A valine in a helix of vaccinia virus protein K3 marks the site addressed here, which also takes in neighbouring loops and strands bearing tyrosines and acidic side chains. The binder is a helical miniprotein of 73 residues. All structures and effects described are computational predictions, and none has been checked by experiment.

Target sequence: MLAFCYSLPNAGDVIKGRVYEKDYALYIYLFDYPHSEAILAESVKMHMDRYVEYRDKLVGKTVKVKVIRVDYTKGYIDVNYKRMCRHQ

Starting binder: MEEEEKLLNMSNDELIEYLADEPKFSAFDVAGLSKLYYKSVAESGGKKGFKSAEEAKKVREEMKKLVKKLLAQ

This is the structural model for those sequences.
């Protein structure tokens, strides 16, 4: 089994990143884990009306997220939104 | 089998919401279904529904295919 060769966070960690949109889901560029891929898990189940509002509020912002799940083979990370950082 | 039949009878919106709440699927898995459905609806005029029955049928068949893959993992 091949493991992801860069460091990854652990479930439960609260970490910072910048929100971006790709293909109707919101993702986080994690500042301390630039080689990983992180997704805002709650954004994938939002109906279009709520998704648009949520996206418009968060895209481009720096936020803190809680790590929910880590795939140590692919470097895929599920996160939940916690709060917006002051210096947006 | 009963779970698969139940899921395949849900609307696309209901299906996405149900699968997103299932702890055994990652959000990356569900995002594929969200992209397939919501992107296609947006390209069809931005309303829930499609411009043609043919397009709706094509998307529905692809949704069913993805659901079967998720249930098989």

In the starting model, binder helix 3 lies across the site. Its Ala27, Val30 and Ser34 meet that valine, target Val44, while its Phe28 rests on the target strands and its Tyr38 on target Met48. Each variant is made from and compared with the parent, the best design up to that point.

The variant F28I/Y38W, with both substitutions in helix 3, ranks about level with the parent. Binder Ile28 keeps the phenylalanine's contacts with target Glu37, Ile39 and Tyr76 but loses Tyr27 and Ala38. Binder Trp38 stays on target Met48, adding contact with His47 and a hydrogen bond to the Met46 backbone. Gains and losses may cancel or may each be small, and neither substitution is kept.

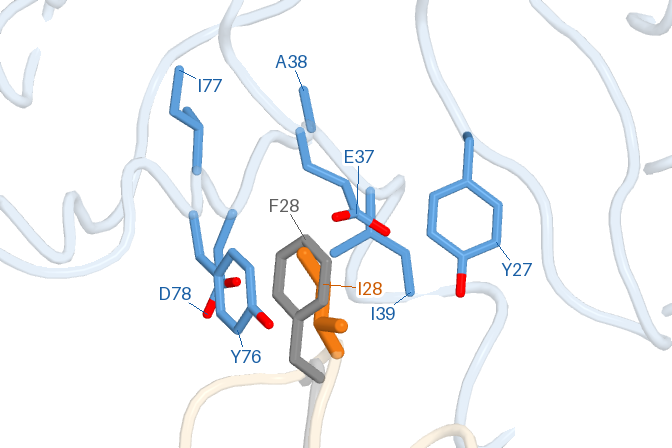
F28I, with the old side chain in gray, the new one in orange, and target residues including Tyr27, Glu37, Ile39 and Tyr76 in blue. Each close-up shows one of several predicted models, with close polar atoms joined by dashes; some don't hold up in repeat predictions, and the text doesn't count them.

V30I, in helix 3, leaves predicted affinity essentially unchanged. Valine and isoleucine both lie against target Val44, so the extra carbon apparently finds no new partner. The parent retains Val30.

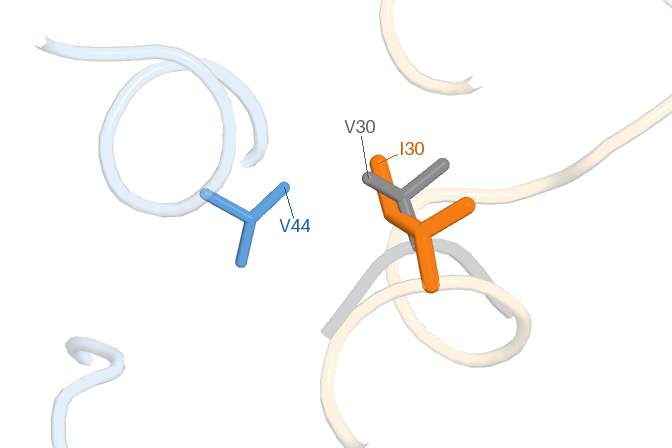
V30I beside target Val44.

With A27V, also in helix 3, the modelled interaction is about as strong as before. Valine keeps the alanine's contacts with target Ile39, Ala41 and Val44 and now touches Asp78, but the backbone hydrogen bond to Asp78 disappears. The added bulk seems tolerated without benefit and is not carried forward.

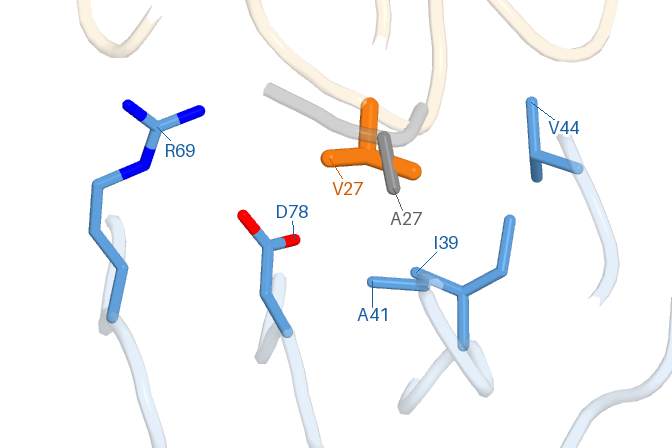
A27V with target Ile39, Ala41, Val44, Arg69 and Asp78.

A27N is expected neither to help nor to hurt. The asparagine touches target Ala41 and hydrogen-bonds to Asp78 through its side chain, but gives up Ile39 and Val44, and binder Ser34 loses its bond to the target Val44 backbone. Polar contact appears to replace nonpolar contact at no net gain, and binder Ala27 stays.

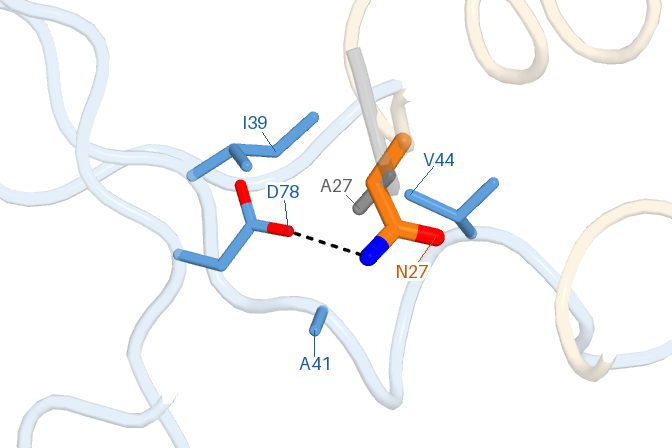
A27N with target Ile39, Ala41, Val44 and Asp78.

The helix 2 substitution D13S makes no appreciable difference to the ranking. Both aspartate and serine only graze target His47. Binder Glu17 gains a hydrogen bond to that histidine, and binder Lys39 a salt bridge to target Asp23, but these seem to count for little. The parent is unchanged.

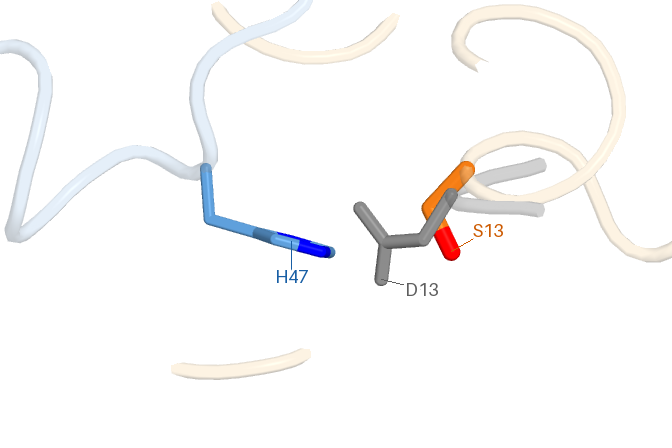
D13S near target His47.

Predicted affinity decreases with Y38I, in helix 3. Isoleucine still contacts target Met48 and adds Tyr24, so the contacts do not readily explain the decline. A short, branched side chain may fill the space between these target loops less well than tyrosine, which is retained.

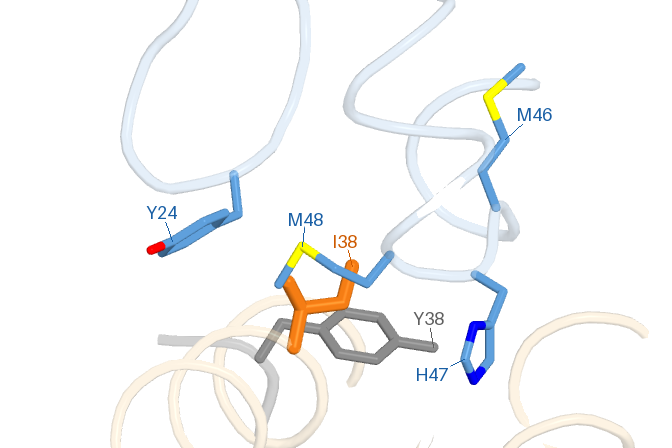
Y38I with target Tyr24, Met46, His47 and Met48.

Y38W on its own ranks about the same as the parent. The indole preserves the tyrosine's contact with target Met48 and extends to His47. Taken with the isoleucine result, this suggests that a long reach matters more than the type of ring. The substitution is not adopted.

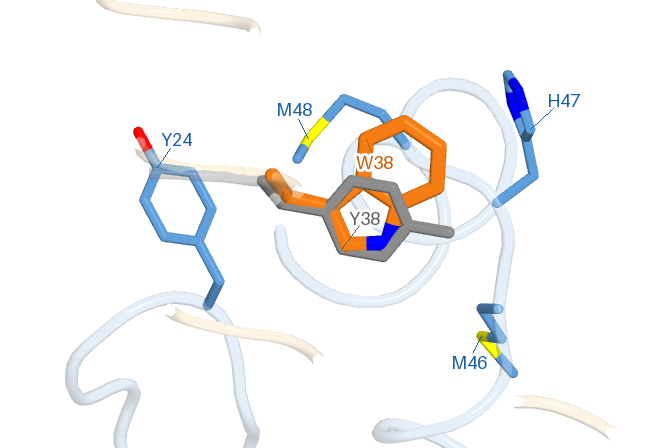
Y38W with target Tyr24, Met46, His47 and Met48.

K24W, in the loop before helix 3, is expected to hurt greatly. The original lysine makes only glancing contact with target Arg69, yet the variant cannot be placed reliably on the target, leaving no new contacts to interpret. A bulky aromatic group might disturb this loop, where binder Phe25 makes a backbone hydrogen bond to target Arg69. The lysine stays.

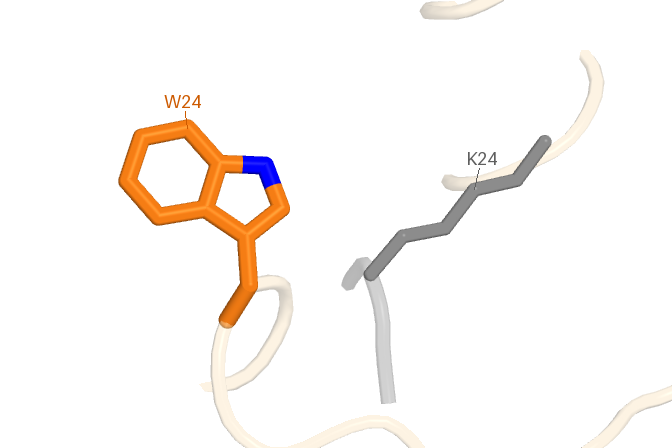
K24W, with the old binder laid onto the new pose and no target residue near enough to be drawn.

The variant E17D/Y38A ranks worse and is set aside. In the parent, Glu17 of helix 2 scarcely reaches target Lys45, while Tyr38 of helix 3 leans on target Met48. The variant has no dependable binding geometry. Removal of the large side chain at position 38 is a plausible cause, although its effect cannot be separated from that of E17D.

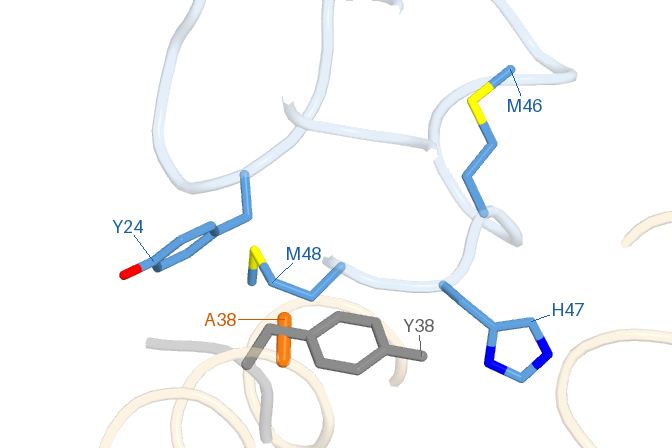
Y38A with target Tyr24, Met46, His47 and Met48.

F28H/S34R/Y37Q/Y38R, all within helix 3, slightly increases predicted affinity and becomes the parent. Binder His28 keeps a ring against target Ile39 and Tyr76 and, unlike phenylalanine, hydrogen-bonds to Glu37 and Asp78. Binder Arg34 extends the serine's bonding from the backbone of target Val44 to that of Lys45 and Met46. Binder position 37 has no consistent contact before or after. Binder Arg38 lies along target Tyr24, Met48 and Tyr51 and bonds to the backbone of Tyr24, Ser43 and Met46, as befits a long side chain tipped with donors for carbonyl oxygens. The small gain cannot be assigned to any one substitution.

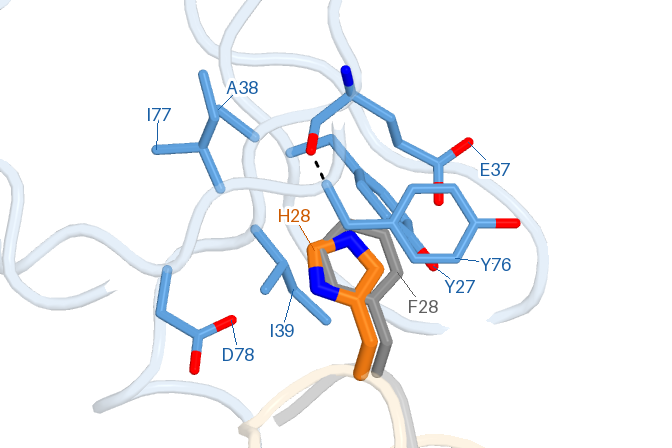
F28H among target residues including Glu37, Ile39, Tyr76, Ile77 and Asp78.

The modelled interaction gets stronger with A20N, in helix 2, and the substitution is carried forward. Asparagine rests against target Lys45 just as alanine does, so the contacts offer no clear reason. An amide may be better suited than a methyl group to the polar surroundings of this lysine.

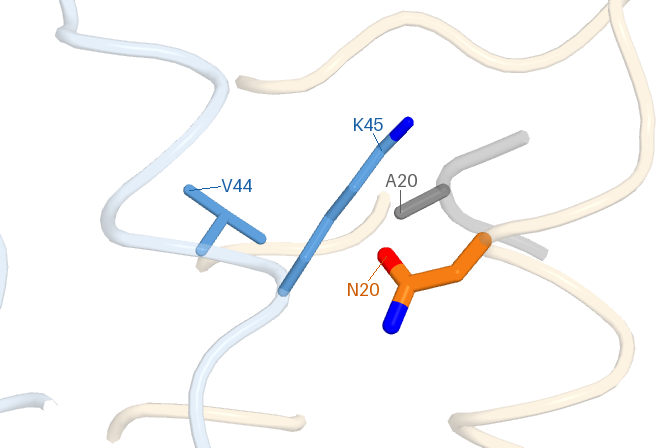
A20N beside target Val44 and Lys45.

H28Y, in helix 3, lowers predicted affinity. Tyrosine sits against target Tyr27, Ile39, Tyr76 and Ile77 and bonds to the nearby backbone, but lacks the histidine's hydrogen bonds to the side chains of target Glu37 and Asp78. The smaller imidazole probably matches this acidic pair better, and binder His28 is retained.

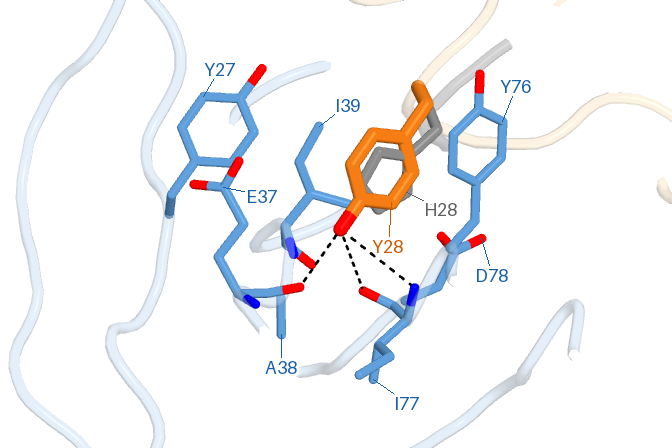
H28Y among target residues including Tyr27, Glu37, Ile39, Tyr76 and Asp78.

R34I, further along helix 3, ranks better and gives the next parent. Isoleucine forfeits the arginine's hydrogen bonds to the backbone of target Val44 and Lys45 but remains in contact with Val44, and binder Asn20 now bonds to that valine's backbone. A compact hydrophobic group may be the more suitable partner for the valine, with the asparagine taking over part of the polar role.

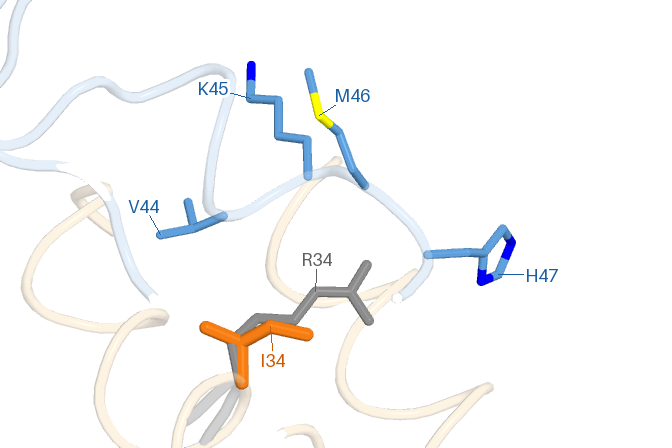
R34I with target Val44, Lys45, Met46 and His47.

N9S/K35F is expected to help slightly, and both substitutions are kept. Binder position 9, in helix 1, has no persistent target contact with either side chain. In helix 3, Lys35 touches target Asp23, Ala25 and Tyr27 and hydrogen-bonds to the last, whereas Phe35 lies on target Asp23 and Tyr24. Aromatic contact with Tyr24 could account for the gain, though no variant tests K35F alone.

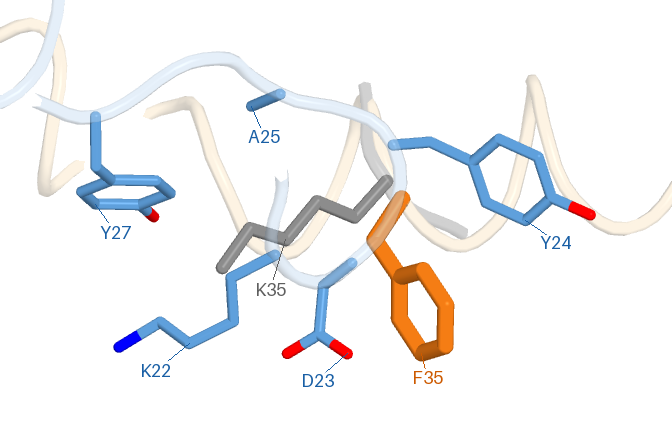
K35F with target Lys22, Asp23, Tyr24, Ala25 and Tyr27.

With K24Y/A27Y/F35K/K47R, the modelled interaction gets far weaker. In the binder loops, the tyrosine at 24 loses the lysine's marginal contact with target Arg69, and Arg47 gains a hydrogen bond to target His47. In helix 3, the tyrosine at 27 keeps the alanine's contacts and also presses on target Val44 and Asp78, while Lys35 leaves target Tyr24 for its earlier partners. Binder Pro23 and Ser26 both lose their hold on target Arg69, and binder Asn20 its bond to target Val44. Bulk at position 24 or 27 may displace the loop, but the cause is not isolated. The parent stands.

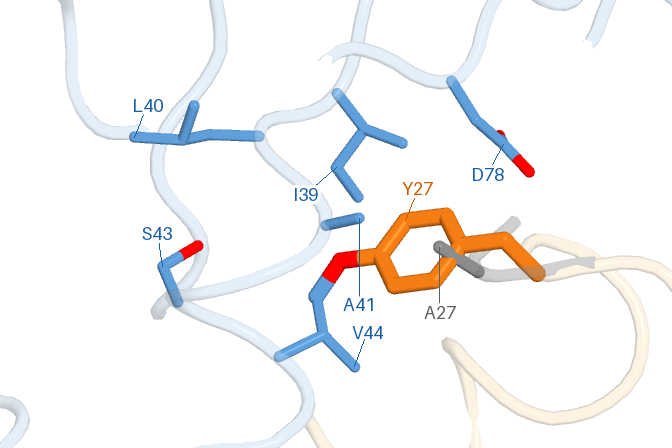
A27Y with target Ile39, Leu40, Ala41, Ser43, Val44 and Asp78.

The best design overall carries N9S/A20N/F28H/S34I/K35F/Y37Q/Y38R relative to the starting binder. It ranks far better than the start, and its interface is predicted with moderate confidence.

Final binder: MEEEEKLLSMSNDELIEYLNDEPKFSAHDVAGLIFLQRKSVAESGGKKGFKSAEEAKKVREEMKKLVKKLLAQ

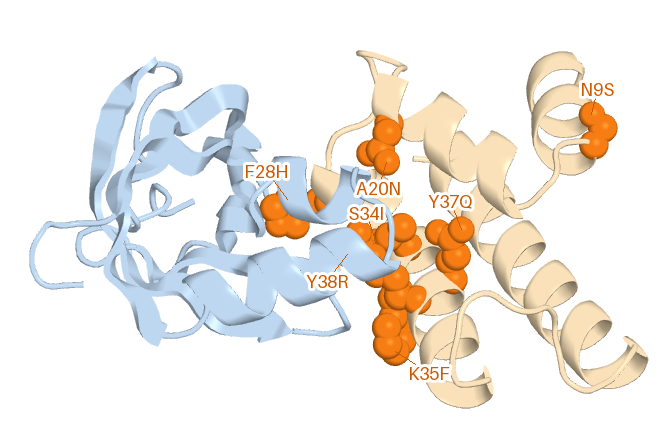
The whole final complex, with the target in pale blue, the binder in pale orange and side chains that differ from the start as orange spheres.

Against this site on K3, the predictions favor a helix that combines close packing with well-placed hydrogen bonds. Alanine suffices at binder position 27, beside target Ile39 and Ala41, and histidine is preferred to tyrosine at 28, where it engages target Glu37 and Asp78. Target Val44 is best served by a hydrophobic isoleucine at binder position 34, with an asparagine at 20 bonding to its backbone. A long side chain suits binder position 38, where arginine reaches both target Met48 and the surrounding backbone, and phenylalanine at 35 covers target Tyr24, although these two residues are supported only by combined substitutions.

The models also favor leaving intact the binder loop at positions 23 to 26, which holds target Arg69 largely through backbone hydrogen bonds. They argue against large aromatic residues at binder position 24 and short side chains at 38, and against assuming that an additional contact or hydrogen bond will by itself raise predicted affinity.